Biochemist: The target is a jacalin-type lectin domain-containing protein from Sistotremastrum, possibly just one domain of it: MPEIHGTLFLDGKNLAGNFQLNPIKTFVFDGSIGTAIIKESIHTPAVLIYENENQLRGVHKFQAVFGHTQVTVTIDDGVKFSGKINKPFGPIITAHGEGRWATYHPAAQTTLTVQESDN

The starting binder is a nanobody, with both chains numbered sequentially: QVQLQESGGGLVQAGGSLRLSCAASGGTFSDYDRGWFRQAPGKEREFVAASSSSGSTTMYADSVRGRFTISRDNAKNTVYLEMNSLKPEDTAVYYCAAWRLGGGGFSGGGLRRFWGQGTQVTVSS

Modelled complex:
């Protein structure tokens, strides 16, 4: 099973994963859980496990399990990403949501590739 | 104002060498991926080489692997492309670039991306 190392983020209802395959190709999952049930923000290293690159496209439903030592996101086609947490949240919490994959390439023209600022 | 400025292009005979530099100003790019792309007349801009923001990963297009070497010097905010064993097929305008994801880790911030103005490399037979 291919693996990509990256980062898992949670802030309020917003859950995301950022996985750089190589310097010019990054897969980003940007999702929302149905209700905001975790008060703490999460920013932790994560591992994405998938079978083929075609899975890292489009809109998907997912389940997020906030366990004692890790958070695991399981997407409806079997793609998973998980990251460790420093301390348990209390009881194990299962949440459901929907999210979308985007692919970023520095030379590509997409509506998702926007120059934000000149400093 | 953020600017990327290439230098080191020119005319060289096949088999020769050139070293391109790309200096960045108006910001810090240590957390950016940096790289080189090129565009020959009538063709789309194509990837040449990249150095990851951590410096741990380099990547090359198949057509240049073994001949070109990318390096970066974060203290000088500069990235380099050493081009050896040049071929006429390497003739192009070479653009440096810097990119990273914005938005504090969420995809909603999009790709932050900067391009240089380009420098001509011409390899004569």

How does it sit?

Structural biologist: All structures and binding effects here come from computation, not measurement. The nanobody's CDR2, framework Phe47 and CDR3 Trp99 gather around the target's Pro23–Ile24 loop. Framework Phe37 and CDR3 Arg113 meet the target loop around Pro106. Other CDR3 residues lie across target strands bearing Phe9, Val28 and Asp30, while CDR1 Asp33 hydrogen-bonds to target Gln20.

Biochemist: What happens with Ala50Phe in CDR2 and Ser107Thr in CDR3?

Structural biologist: The mutant comes out far behind in the prediction. Ala50 rests against target Pro23, and Ser107 hydrogen-bonds to target Asp30 and Tyr104. With the substitutions, no reliable placement emerges. Added bulk may crowd either site.

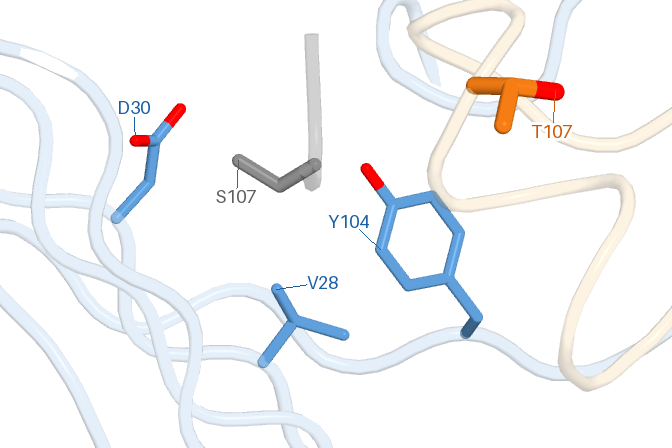
Ser107Thr overlaid on the earlier pose near target Val28, Asp30 and Tyr104, with the old side chain gray, the new orange and target residues blue. Throughout, dashed lines are the polar contacts of just the one model drawn; the text goes by what most predictions agree on, which may be fewer bonds.

Biochemist: And Gly104Ile with Arg112Lys, both in CDR3?

Structural biologist: They are expected to enhance affinity, and this mutant becomes the current lead. Gly104 only grazes target Phe9, whereas isoleucine packs against Thr7 and Phe9, plausibly burying more nonpolar surface. Position 112 trades target Glu116 for Asp118. The nanobody's Phe106 also leaves target Phe9, Asp11 and Asn14 for Asp30, so the credit cannot be apportioned.

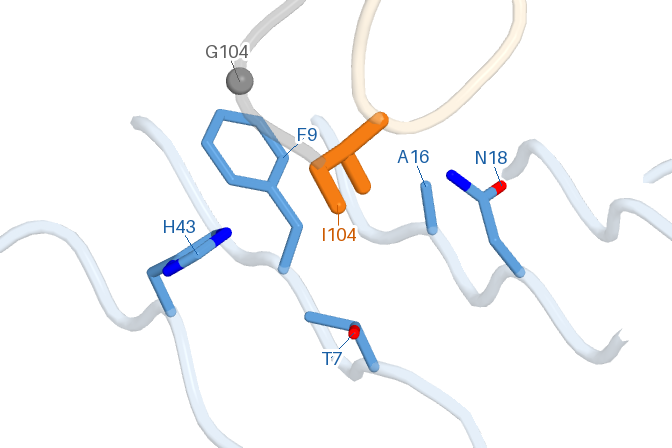
Gly104Ile near target Thr7, Phe9, Ala16, Asn18 and His43, with the old binder overlaid on the new pose.

Biochemist: What about Trp99Met and Phe114His, at the ends of CDR3?

Structural biologist: They are predicted to impair binding severely, leaving no dependable pose. Trp99 packs against target Pro23, Ile24 and Pro106 and hydrogen-bonds to the Pro23 backbone. Methionine lacks both the broad ring and its NH donor. Phe114 only brushes target Asp118, making the tryptophan the likelier loss.

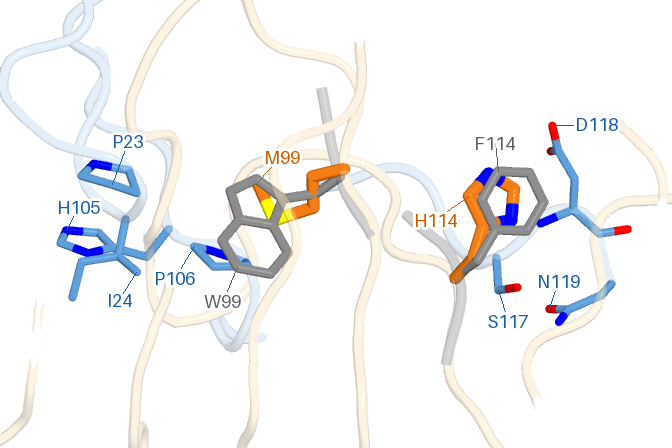
Trp99Met and Phe114His overlaid on the earlier pose near target Pro23, Ile24, Pro106 and Asp118.

Biochemist: Suppose CDR3 takes two asparagines, Gly103Asn and Phe114Asn?

Structural biologist: That is predicted to destabilize the complex greatly. The original residues skim target Asn18 and Asp118, respectively, and neither asparagine finds a lasting partner. The pose moves, and Ile104 loses target Phe9. The loop may need glycine's flexibility, or Phe114 may support its shape.

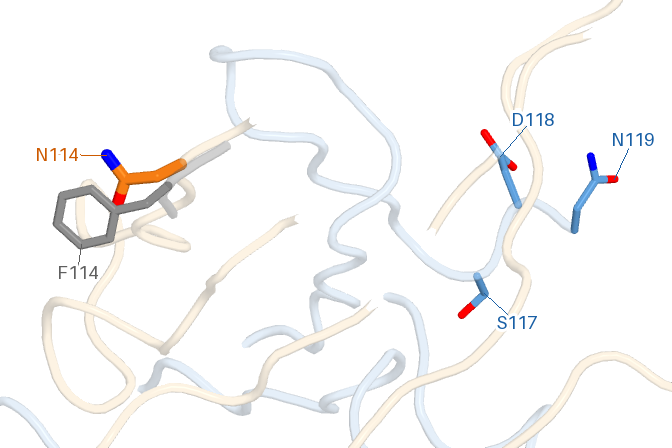
Phe114Asn near target Ser117, Asp118 and Asn119.

Biochemist: How do Phe106Thr and Phe114Gly fare in that loop?

Structural biologist: They come out behind in the prediction. Phe106 covers target Val28, Asp30, Arg100 and Ala102; the smaller threonine keeps only the backbone hydrogen bond to Asp30. Gly114 makes no stable contact, and Leu101 loses target Asn18 and Val28. Reduced packing is a plausible cause.

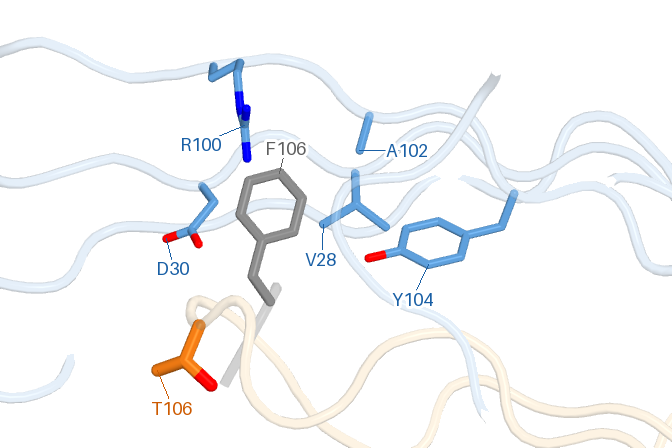
Phe106Thr near target Val28, Asp30, Arg100 and Ala102.

Biochemist: What of Thr57Ile in CDR2 with Ser107Arg in CDR3?

Structural biologist: The pair is predicted to improve binding and joins Ile104 and Lys112 in the current lead. Isoleucine packs against target Pro23, as threonine does. Ser107 by now hardly reaches target Asp30, while the long, positive arginine forms a salt bridge with target Asp11 and a hydrogen bond to Asn14. Those bonds suggest an explanation, though neither substitution appears alone.

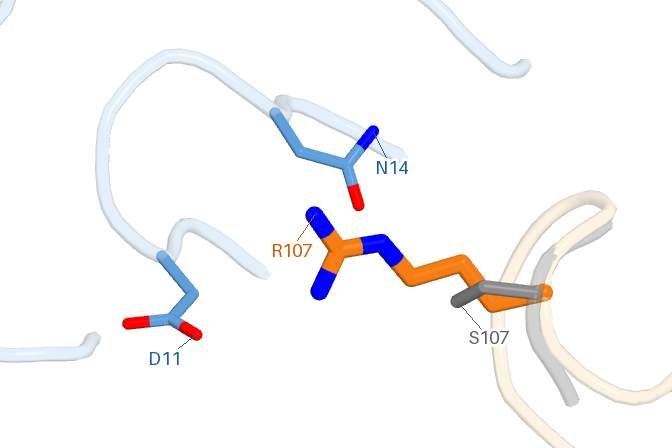
Ser107Arg near target Asp11 and Asn14.

Biochemist: And the CDR3 neighbors Gly110Ile and Leu111Met?

Structural biologist: Expect them to reduce affinity sharply. Leu111 packs against target Tyr104 and Pro106 and pairs backbones with target Thr111. Methionine keeps Tyr104 and adds His105 but loses the other two. Ile110, like the glycine, makes only glancing contact. The pose changes, and Gly103 and Gly105 lose their backbone hydrogen bonds to target Asn18, suggesting a disturbance along the loop.

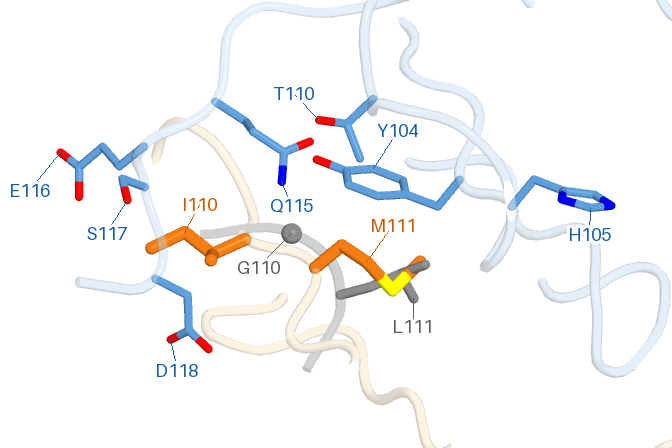
Leu111Met and Gly110Ile near target Tyr104, His105 and Thr110.

Biochemist: What do Asp33Glu in CDR1 and Phe106Glu in CDR3 do?

Structural biologist: They are predicted to be very harmful, and the nanobody has no trustworthy placement. Lengthening Asp33 could spoil its hydrogen bond to target Gln20. Glutamate at 106 would replace a ring packed on target Val28 with a negative charge beside target Asp30.

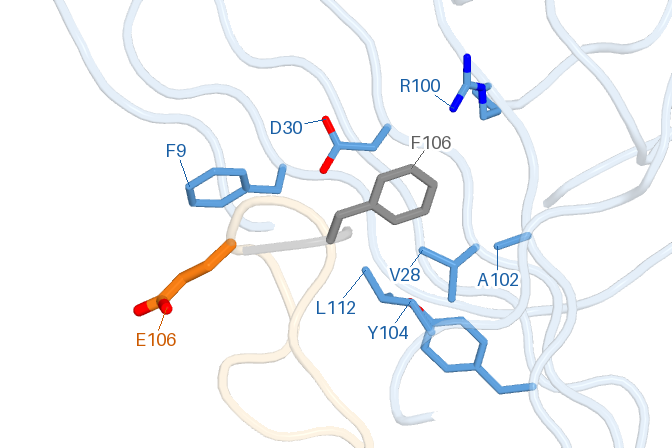
Phe106Glu overlaid on the earlier pose near target Val28, Asp30, Arg100 and Ala102.

Biochemist: How about Leu101Ile and Ile104His in CDR3?

Structural biologist: This mutant falls far behind in the prediction. Leu101 touches target Asn18, Thr26, Val28 and Tyr104; isoleucine, branching closer to the backbone, keeps only Thr26 and Tyr104. Ile104 nestles among target Thr7, Phe9, Ala16, Gly17, Asn18 and His43, but the flatter, more polar histidine retains just Phe9 in a displaced pose. Both sites seem sensitive to shape.

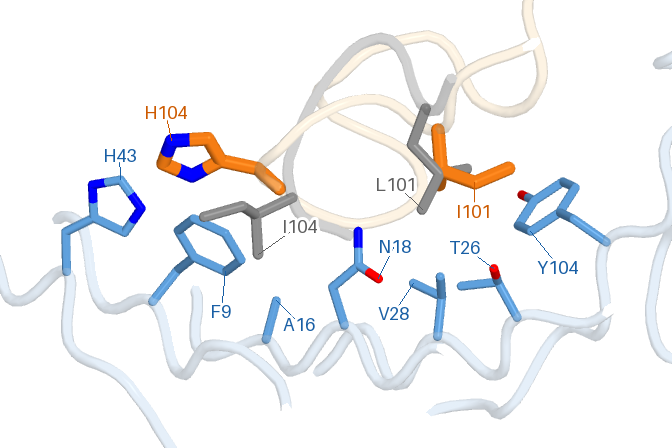
Leu101Ile and Ile104His near target Phe9, Asn18, Thr26, Val28 and Tyr104.

Biochemist: And Trp99Gln with Gly110Thr, also in CDR3?

Structural biologist: A large drop in affinity is expected, with no credible pose. Glutamine can donate a hydrogen bond but probably cannot replace tryptophan's broad contact with target Pro23, Ile24 and Pro106. Threonine could also stiffen the loop where Gly110 skirts target Tyr104.

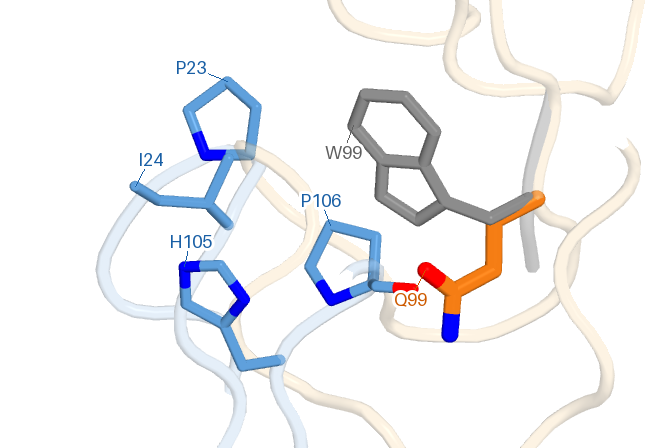
Trp99Gln overlaid on the earlier pose near target Pro23, Ile24 and Pro106.

Biochemist: What follows from Asp33Gly and Phe106Tyr?

Structural biologist: They are predicted to impair binding heavily, and the placement becomes uncertain. Glycine removes the side chain that bonds to target Gln20. Tyrosine preserves the ring, though its hydroxyl might fit poorly by target Val28 and Ala102. With both changed, tyrosine itself cannot be judged.

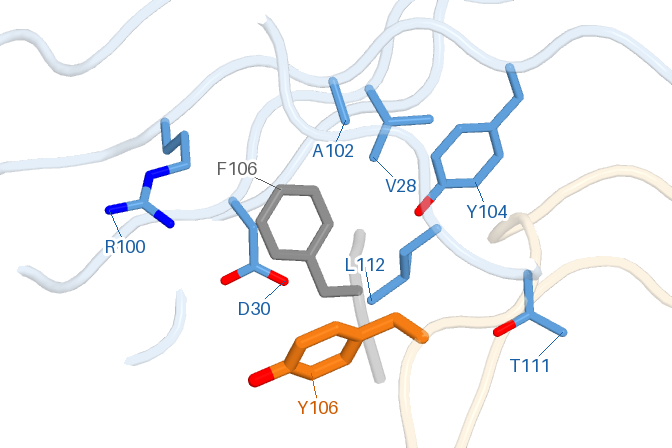
Phe106Tyr overlaid on the earlier pose near target Val28, Asp30, Arg100 and Ala102.

Biochemist: What about Ile104Arg with Arg107Gln?

Structural biologist: The prediction puts this mutant far behind. Arginine at 104 keeps only target Phe9, as histidine does, consistent with a site preferring a compact, nonpolar group. Neutral Gln107 loses the salt bridge to target Asp11 and merely grazes Asn14 and Asp30. The nanobody shifts, giving up its backbone bonds to target Asn18.

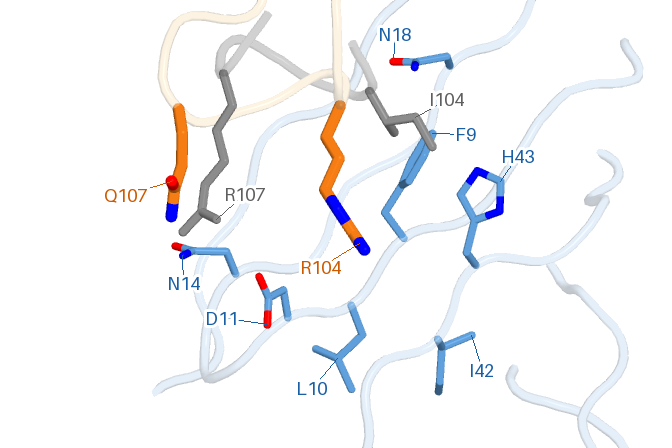
Ile104Arg and Arg107Gln near target Phe9, Asp11, Asn14 and Asn18.

Biochemist: And Gly105Ala with Gly109Thr in CDR3?

Structural biologist: These are predicted to destabilize the complex substantially, leaving no convincing pose. The glycines hydrogen-bond through their backbones to target Asn18 and Thr111, respectively. Side chains might obstruct that close approach or restrict the backbone angles it needs.

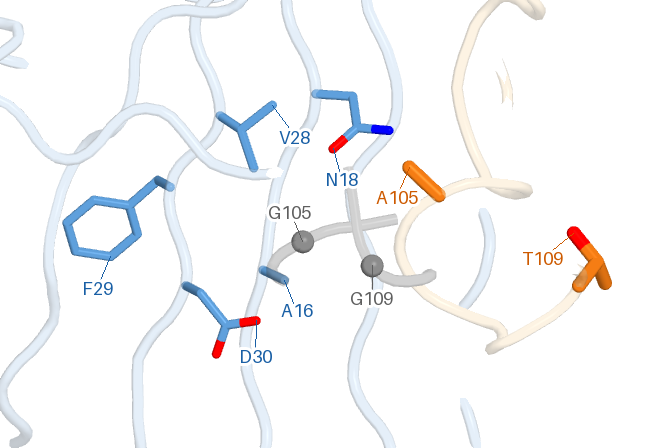
Gly105Ala and Gly109Thr overlaid on the earlier pose near target Ala16, Asn18 and Val28.

Biochemist: How does Ile57Ala with Gly105Asp compare?

Structural biologist: It is expected to reduce affinity greatly. The shorter Ala57 loses target Pro23, and Asp105 loses the backbone bond to target Asn18. In the altered pose, Phe106 leaves target Asp30 and meets Phe9. Position 105 may have little room for any side chain.

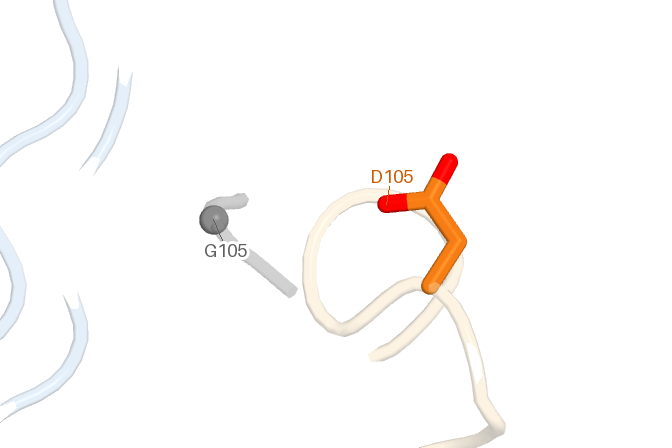
Gly105Asp, with the old binder overlaid on the new pose and no target residue close enough to draw.

Biochemist: What about Ser52Phe in CDR2 with Arg107Ser?

Structural biologist: The combination is predicted to be very harmful, with no reliable pose. Serine at 107 cannot form the salt bridge to target Asp11. Yet earlier designs dock with Ser107, so suspicion also falls on Phe52, a large ring where serine just brushes target Pro23.

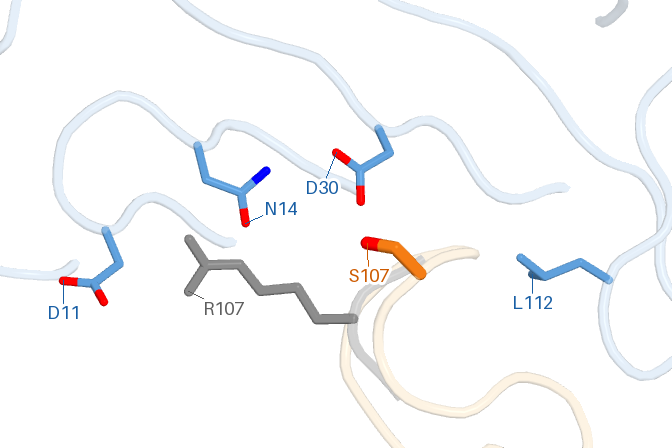
Arg107Ser overlaid on the earlier pose near target Asp11, Asn14 and Asp30.

Biochemist: And Asp33Glu with Phe106Ser?

Structural biologist: Binding is predicted to suffer badly, and no placement is dependable. Serine lacks the ring that covers target Val28 and Ala102, while glutamate may misalign the bond to target Gln20. The earlier Thr106 mutant still docks, hinting that Asp33 matters too.

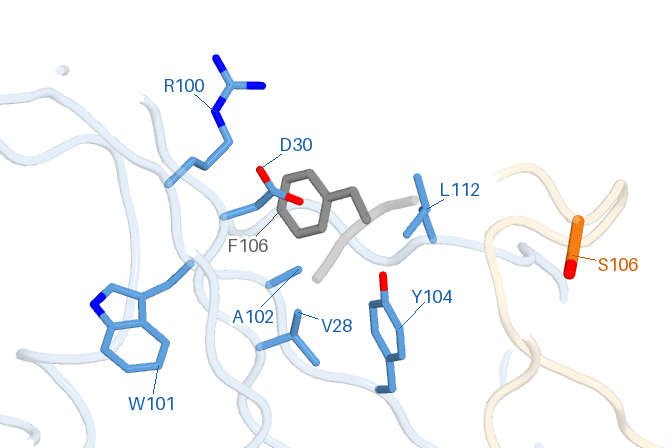
Phe106Ser overlaid on the earlier pose near target Val28, Asp30, Arg100 and Ala102.

Biochemist: Which design is best overall?

Structural biologist: The one carrying Thr57Ile, Gly104Ile, Ser107Arg and Arg112Lys. It comes out far ahead of the start in the prediction, although its modelled interface is only moderately certain. Its sequence is: QVQLQESGGGLVQAGGSLRLSCAASGGTFSDYDRGWFRQAPGKEREFVAASSSSGSITMYADSVRGRFTISRDNAKNTVYLEMNSLKPEDTAVYYCAAWRLGGIGFRGGGLKRFWGQGTQVTVSS

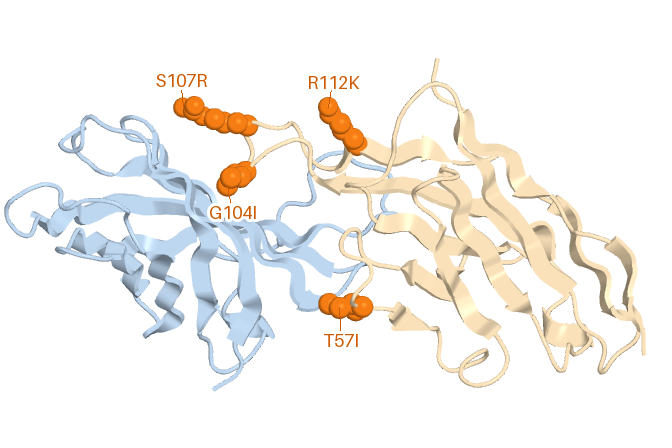
The final complex, with the target pale blue, the binder pale orange and side chains differing from the start as orange spheres.

Biochemist: So what does this target want from a binder?

Structural biologist: The predictions favor a CDR3 that spreads hydrophobic side chains over the target: tryptophan at 99 between target Pro23 and Pro106, leucines at 101 and 111 against target Tyr104, isoleucine at 104 by target Phe9, and phenylalanine at 106 over target Val28. They also favor arginine at 107 reaching target Asp11, aspartate at 33 for target Gln20, and isoleucine at 57 against target Pro23.

They disfavor replacing the glycines at 103, 105, 109 and 110, putting bulky rings at 50 or 52, and placing polar or charged groups at 104 or 106. Since every substitution comes paired with another, each single-position preference remains an inference.